# Redesigning a helical minibinder against Bgt-51175 from *Blumeria graminis*

Target, Bgt-51175: MKLFTVANTTLLLSISVPVTSSSIQPRAGQQLAVPYQTDSFFVYCRDGAEYNSDYLRALVKHGVDLLNSNHPQIIYVTEFSYTMWGPYYGKPINDSNYVVFTYDGYYVGVISRVLLVHGEQMVPCWYGNAL

Starting binder: MQNLEGLSLQEQARVYARDIDKKLKVLMLKIYVLGLAEMDYANHAKKNGGASEEDKEKYRKYVEKTLKEIKDLSEETVETIDGYEETLLKIAAQ

A model of the two together, with the target as the first chain:
Amino acid sequence: MKLFTVANTTLLLSISVPVTSSSIQPRAGQQLAVPYQTDSFFVYCRDGAEYNSDYLRALVKHGVDLLNSNHPQIIYVTEFSYTMWGPYYGKPINDSNYVVFTYDGYYVGVISRVLLVHGEQMVPCWYGNAL
Amino acid sequence: MQNLEGLSLQEQARVYARDIDKKLKVLMLKIYVLGLAEMDYANHAKKNGGASEEDKEKYRKYVEKTLKEIKDLSEETVETIDGYEETLLKIAAQ
Repeated sequence: MKLFTVANTTLLLSISVPVTSSSIQPRAGQQLAVPYQTDSFFVYCRDGAEYNSDYLRALVKHGVDLLNSNHPQIIYVTEFSYTMWGPYYGKPINDSNYVVFTYDGYYVGVISRVLLVHGEQMVPCWYGNAL
Repeated sequence: MQNLEGLSLQEQARVYARDIDKKLKVLMLKIYVLGLAEMDYANHAKKNGGASEEDKEKYRKYVEKTLKEIKDLSEETVETIDGYEETLLKIAAQ
């Protein structure tokens, strides 16, 4: 009796509280925030990788050089809008993670390429809490 | 997790808190992607009148691997929380 009542309440709360994954995937028209150029931060990705801001900005500098030389590892990133102007480019960090930047050398984000059964999808990585 | 050797108790507490924050966010990302994988599998099966045996096997392996990662990381997170608790109680005792 009590278990049945608790299960109904929990199910209704779960259904009626749209725990949207908007914190993971932005809604249509929503822009991903870009840290200030001087901010210190960390990024955590699905594979457990962690990147600090200094490391990411160094990768962006290298990414711009590769972009300017038309290196084939640089990709065009169209899956997201950011609070900084595009176009956006991606440089691989590892097999799945990309640092995202503008041609002017501004860092804008980190994303993960996730392989699914029948395709792939880009998923933004998360910023760590200030502690 | 960062090495705790030589850190004050307050510094150790911050290392624990940061590692817990990291682990929780990585867990959420793994759960989210598992949901994406389920939707991808279901949509493809619907479009093609069913899933091939190859697709079923790929999906099964993906689910098993990802759930094992989630379970293992959850256990590590509990261990990290235990360490955080011990550190905070030492601070309270000062």

All structures and outcomes here are computed by models; none has been tested by experiment.

## Y59V

Adding Y59V to the binder should make binding tighter, by the model's prediction, so the edit is carried forward. Position 59 lies on the binder's second helix, where Y59 rests against the target's V117. The smaller V59 touches the target's L13 instead. Nearby, the binder's L36 gains contact with the target's L116, and its Y62 gains an H-bond to the backbone of L115. Perhaps trimming the bulky ring lets these neighbors settle closer.

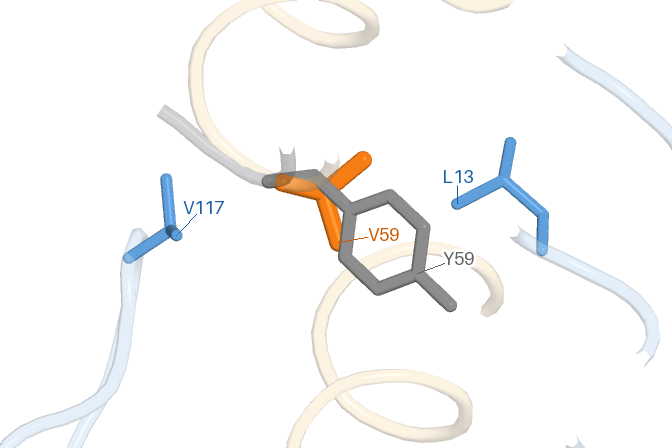
Y59V near the target's L13 and V117, with the old side chain in gray, the new one in orange and the target's residues in blue. Throughout, dashed lines are the polar contacts of just the one model drawn; the discussion ignores those that don't recur across predictions.

## D40N

Predicted binding strength for the D40N mutant seems level with that of the current lead, which stays as it was. D40, on the binder's first helix, touches the target's L116 and H118 and H-bonds to the backbone of V117, H118 and G119. N40 keeps all of this except the bond to G119. Asparagine is polar but uncharged, so the negative charge itself probably matters little here.

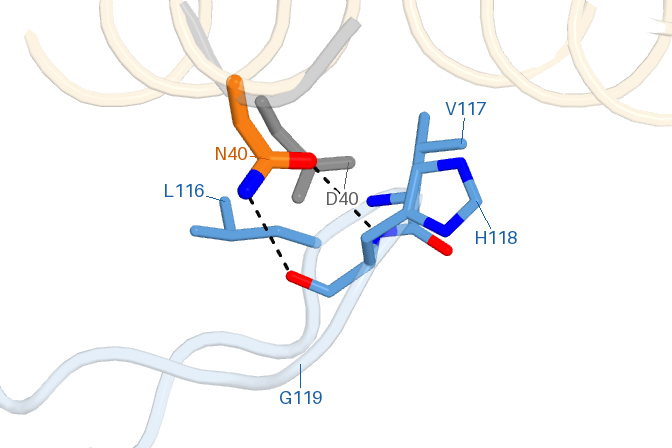
D40N beside the target's L116, V117, H118 and G119.

## L29P + Y41F

Binding of the target by this binder after L29P + Y41F is predicted to deteriorate badly, and neither edit is kept. Both positions are on the first helix. L29 sits among the target's I24, C45, R46 and W126, while Y41 touches the target's L13. The model cannot place the mutant reliably, so it offers no new contacts to compare. Proline tends to break helices, which makes L29P the likelier culprit, but the pair was not separated.

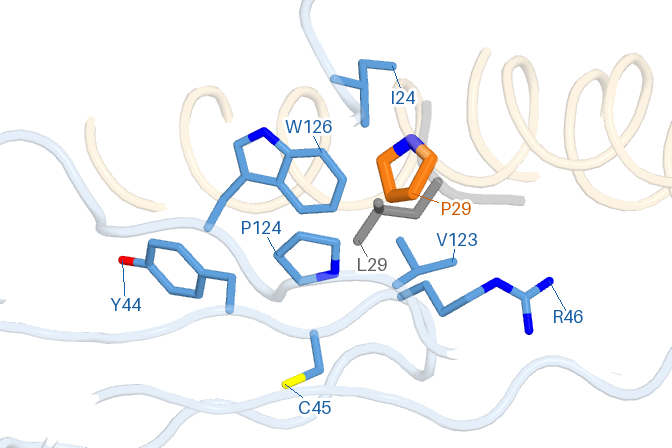
L29P near the target's I24, Y44, C45, R46, V123, P124 and W126.

## L36F

Adding L36F to the binder should make binding weaker, according to the model, and the edit is dropped. L36, on the first helix, rests against the target's L116 and Q121. F36 keeps both neighbors and also reaches the target's Q25. An extra contact is therefore no guarantee of a better design; the larger aromatic ring may simply fit this spot less comfortably than leucine.

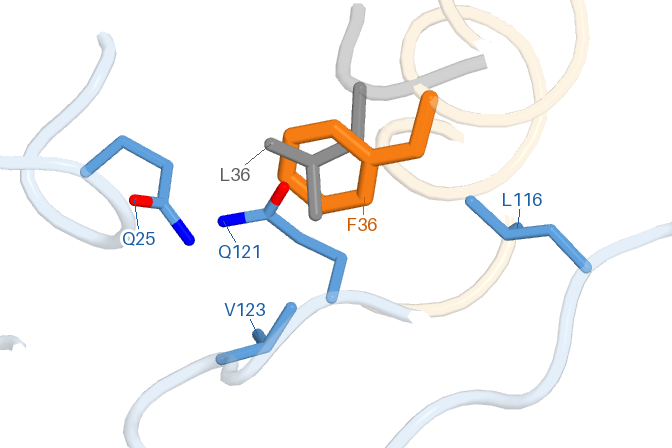
L36F near the target's Q25, L116, Q121 and V123.

## E38A

Predicted binding strength for the E38A mutant seems lower than for the current lead, which is unchanged. E38, on the first helix, lies against the target's L13 and S16. The short A38 keeps only a marginal contact with L13. Elsewhere, the binder's D40 loses its H-bond to the backbone of G119, and Y62 loses its H-bond to the backbone of L115. Alanine is probably too small to replace what glutamate covers.

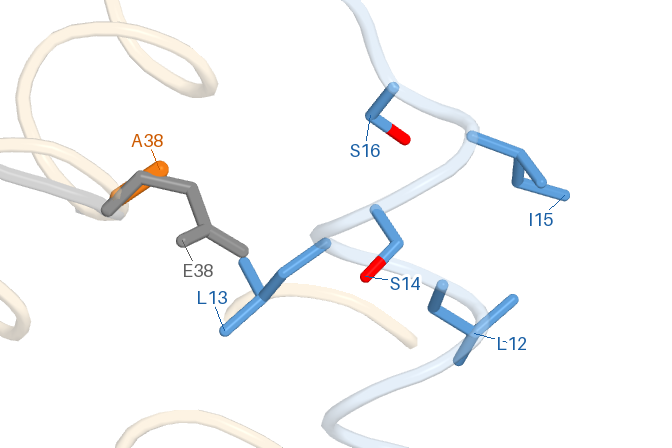
E38A beside the target's L12, L13, S14, I15 and S16.

## K25R

Binding of the target by this binder after K25R is predicted to deteriorate sharply, so K25 stays. On the first helix, K25 touches the target's Y44, W126, Y127 and G128 and H-bonds to N129. R25 retains only Y44 and W126. The positive charge is preserved, so charge cannot be the issue; arginine's bulkier head group may be harder to accommodate.

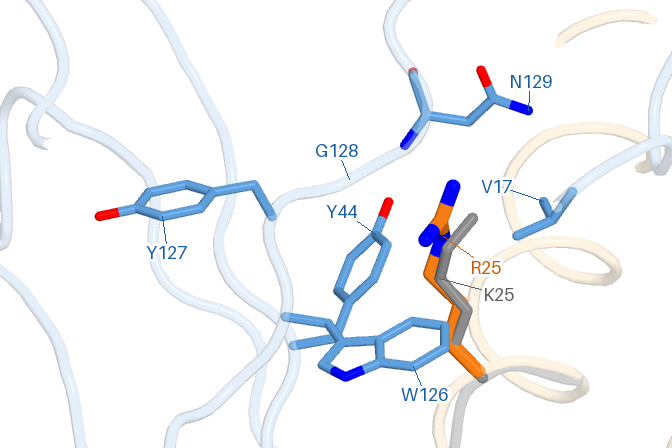
K25R near the target's V17, Y44, W126, Y127, G128 and N129.

## V26I + T66S

Adding V26I + T66S to the binder should make binding tighter, the model predicts, and both edits join the current lead. V26, on the first helix, sits against the target's G48, and I26 does the same with a slightly larger greasy side chain. Position 66, on the second helix, has no lasting contact with the target before or after. The binder's A37 now meets the target's L116, and Y41 meets V117. The extra bulk of isoleucine may help beside a glycine, but the two edits were never tried apart.

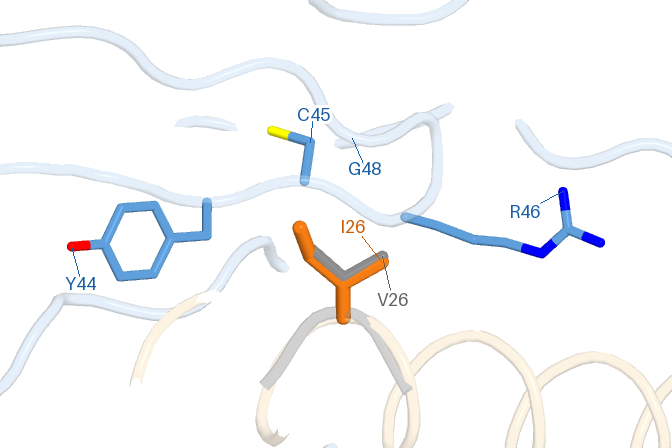
V26I near the target's Y44, C45, R46 and G48.

## K30E

Predicted binding strength for the K30E mutant seems lower than for the current lead, and K30 is retained. K30, on the first helix, makes only slight contact with the target's R46. E30 presses against R46 and forms a salt bridge with it, which looks like a gain on paper. The binder's K25 loses its H-bond to the backbone of Y127. The contacts do not account convincingly for the result.

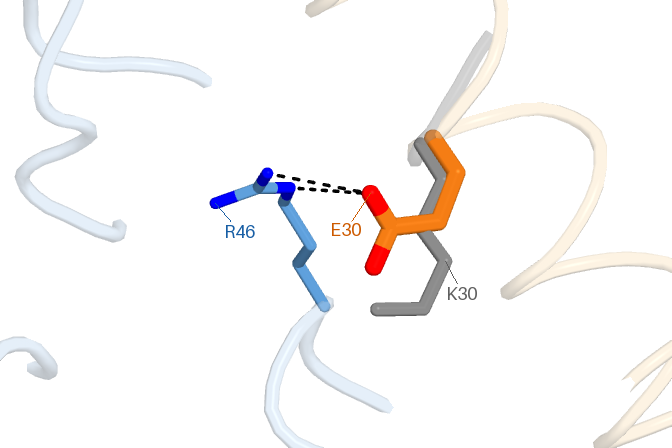
K30E beside the target's R46.

## V33L + V63G

Binding of the target by this binder after V33L + V63G is predicted to deteriorate greatly, and neither edit is kept. V33, on the first helix, lies against the target's R46 and V114; V63, on the second, has no steady target contact. The mutant's pose is too uncertain to read. Glycine loosens helices and leucine is larger than valine, so either edit could be responsible.

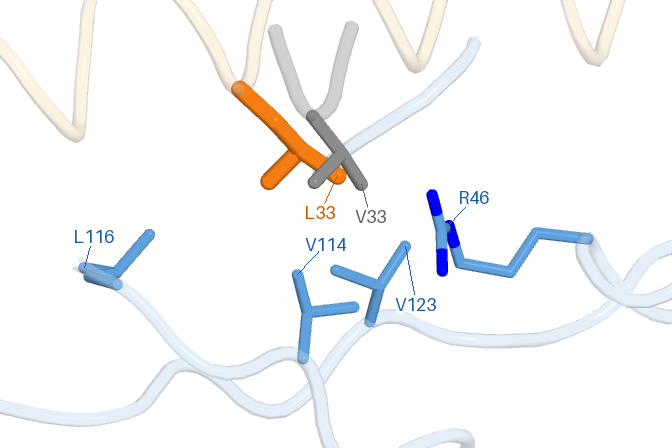
V33L near the target's R46, V114, L116 and V123.

## K22R + E69R

Adding K22R + E69R to the binder should make binding weaker, in the model's estimate, and the current lead stands. K22, on the first helix, touches the target's Y44 and forms a salt bridge with E50. R22 still touches both residues, but the salt bridge is gone. On the second helix, E69 only grazes the target's R46, and R69 has no lasting contact. Replacing a negative charge with a positive one near R46 may also hurt; the two effects cannot be separated.

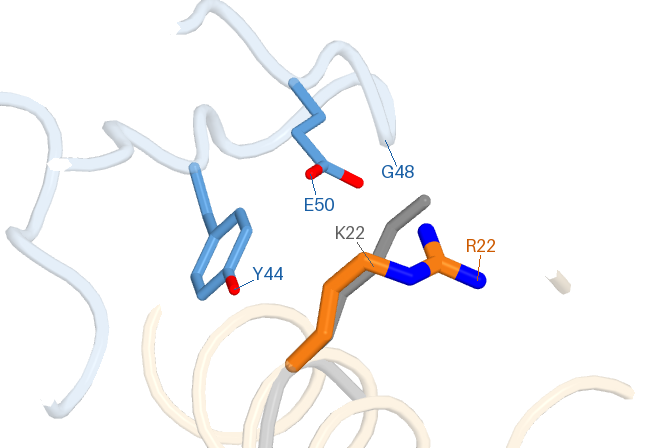
K22R near the target's Y44, G48 and E50.

## K30D + V33H

Predicted binding strength for the K30D + V33H mutant seems far lower than for the current lead, which is unchanged. Both positions are on the first helix: K30 lies at the edge of the target's R46, and V33 nestles against R46 and V114. No trustworthy pose emerges for the mutant. Histidine is more polar than valine and may suit the greasy V114 poorly, though K30D could share the blame.

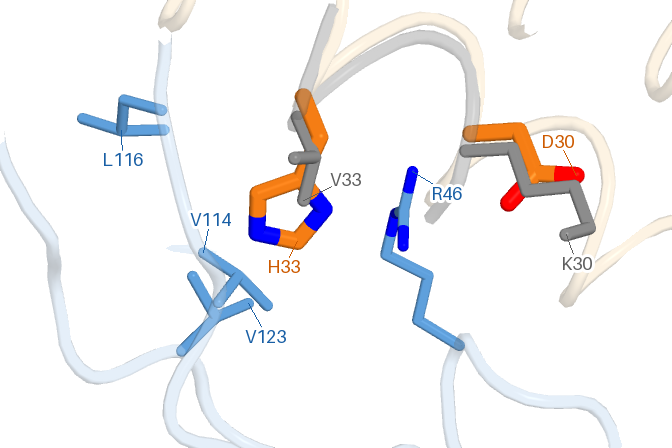
V33H and K30D near the target's R46, V114, L116 and V123.

## K25V

Binding of the target by this binder after K25V is predicted to remain comparable, so the current lead keeps K25. That lysine touches the target's Y44 and W126 and H-bonds to N129 and to the backbone of Y127. V25 loses both H-bonds but still rests on the two aromatic residues. Greasy contact with Y44 and W126 may make up for the lost polar bonds, which suggests that those bonds are not essential.

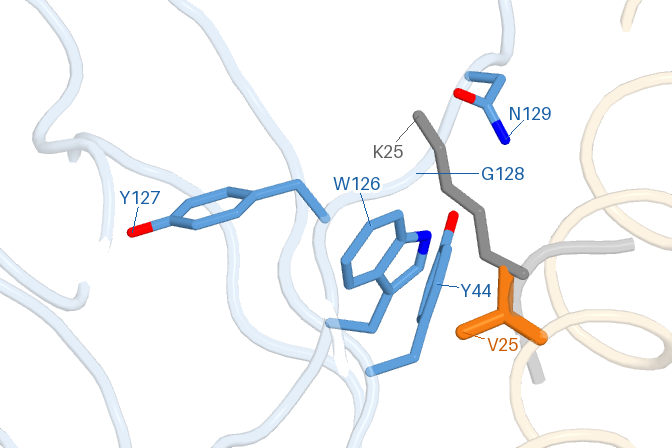
K25V near the target's Y44, W126, Y127, G128 and N129.

## D21Y + G35Y

Adding D21Y + G35Y to the binder should make binding much weaker, by prediction, and both edits are dropped. D21, on the first helix, H-bonds to the target's N129, through both its side chain and its backbone. Y21 gives these up and lies against the target's Y44 and L131. Further along the helix, G35 has no steady target contact, whereas Y35 meets the target's V19. Losing the bonds to N129 may be costly, but a bulky ring in place of glycine is an equally plausible cause.

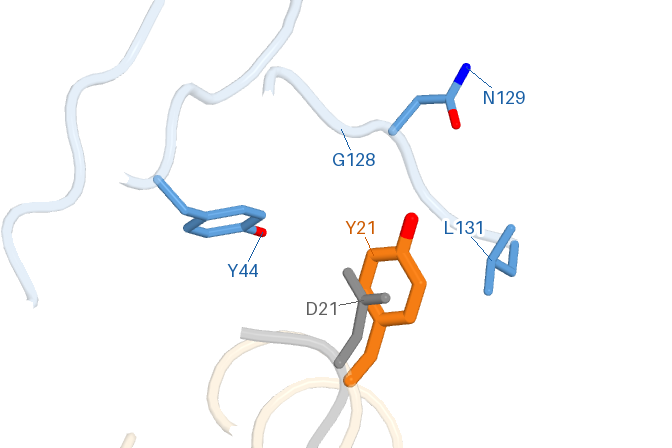
D21Y near the target's Y44, G128, N129 and L131.

## D40P

Predicted binding strength for the D40P mutant seems far lower than for the current lead, so D40 remains. D40 touches the target's L116 and H118 and H-bonds to the backbone of V117, H118 and G119. P40 keeps only the contact with H118, and the whole binder shifts. Proline has no polar side chain to replace those bonds, and it probably disturbs the helix as well.

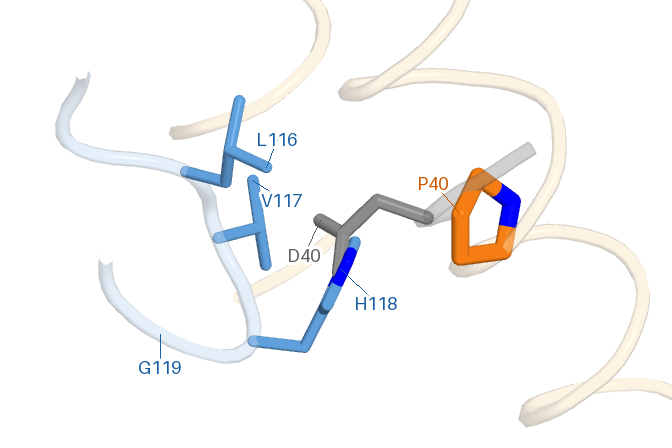
D40P beside the target's L116, V117, H118 and G119.

## K22Q + K56R

Binding of the target by this binder after K22Q + K56R is predicted to deteriorate severely, and neither edit is kept. K22 pairs with the target's E50 and touches Y44, while K56, on the second helix, has no lasting target contact. The mutant's pose cannot be trusted. Glutamine carries no charge to pair with E50, which may explain the loss, though K56R was changed at the same time.

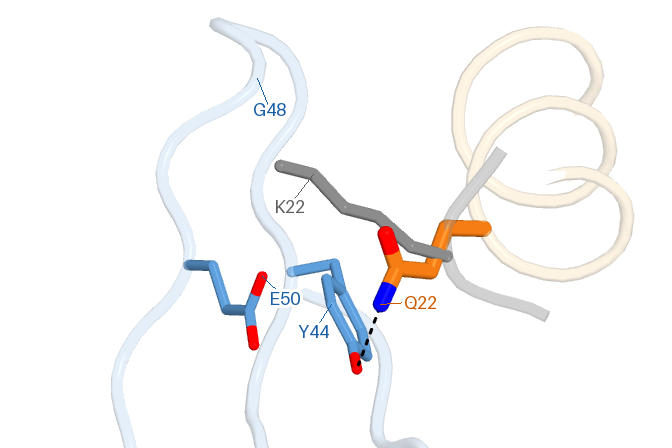
K22Q near the target's Y44, G48 and E50.

## D40E

Adding D40E to the binder should make binding no different, the model suggests, and D40 stays. E40 preserves the H-bonds to the backbone of the target's V117, H118 and G119, and it adds contact with V117's side of the loop. The binder shifts somewhat, and its K25 loses the H-bond to the backbone of Y127. Glutamate has the same charge as aspartate and is only slightly longer, which fits the small effect.

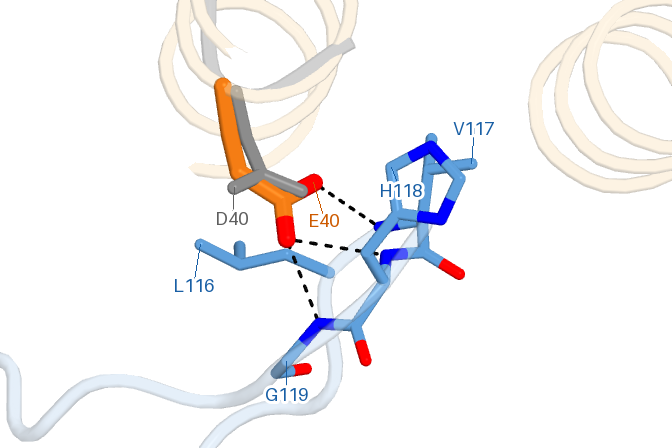
D40E beside the target's L116, V117, H118 and G119.

## M28F

Predicted binding strength for the M28F mutant seems level with that of the current lead, which keeps M28. On the first helix, M28 rests against the target's W126. F28 holds that contact and adds I24. Both side chains are large and greasy, so either may serve beside the tryptophan.

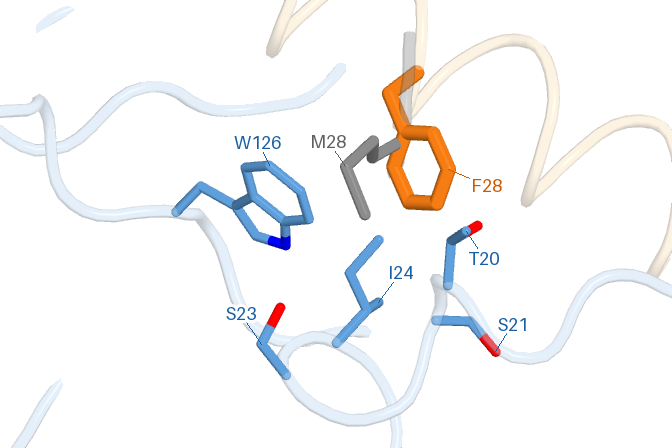
M28F near the target's T20, S21, S23, I24 and W126.

## The best design

The best design carries Y59V, V26I and T66S, and its predicted binding is far better than the starting binder's.

Best binder: MQNLEGLSLQEQARVYARDIDKKLKILMLKIYVLGLAEMDYANHAKKNGGASEEDKEKVRKYVEKSLKEIKDLSEETVETIDGYEETLLKIAAQ

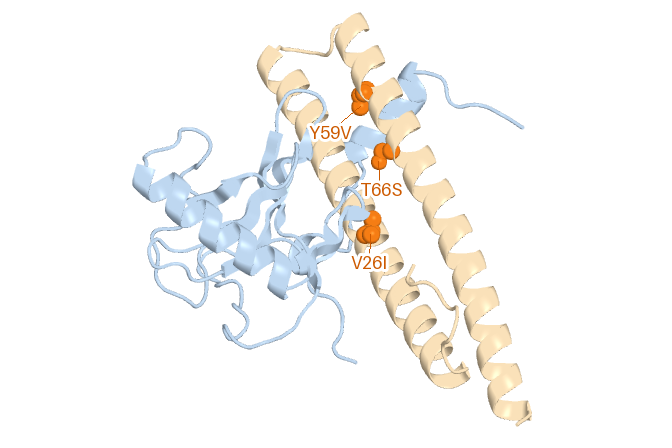
The whole complex, with the target in pale blue, the binder in pale orange and the side chains of Y59V, V26I and T66S as orange spheres.

## What this target wants from a binder

The predictions favor a first helix that carries most of the interface, with the second helix supporting it.

At one end of that helix, they favor a lysine at 22 facing the target's E50, and an aspartate at 21 facing N129. Both lessons are tentative, because every change there came with a second edit. Position 25 accepts lysine or valine over the target's Y44 and W126, but not arginine.

In the middle, greasy side chains suit best: methionine or phenylalanine at 28 against W126, and leucine rather than phenylalanine at 36. Leucine at 29 and valine at 33 look worth keeping, though their replacements were tested only in pairs. Isoleucine at 26, beside G48, is promising but was never separated from T66S. Lysine at 30 is preferred to glutamate, even with the target's R46 close by.

Farther along, position 40 needs a polar side chain that can H-bond to the backbone of V117 and H118; aspartate, asparagine and glutamate all serve. Glutamate at 38 is better than alanine. On the second helix, valine at 59 is better than tyrosine.

What to avoid is proline at 40, and probably anywhere in the first helix. Nor should a new contact be taken as proof of progress: L36F and K30E both gain one, yet both are predicted to bind less well.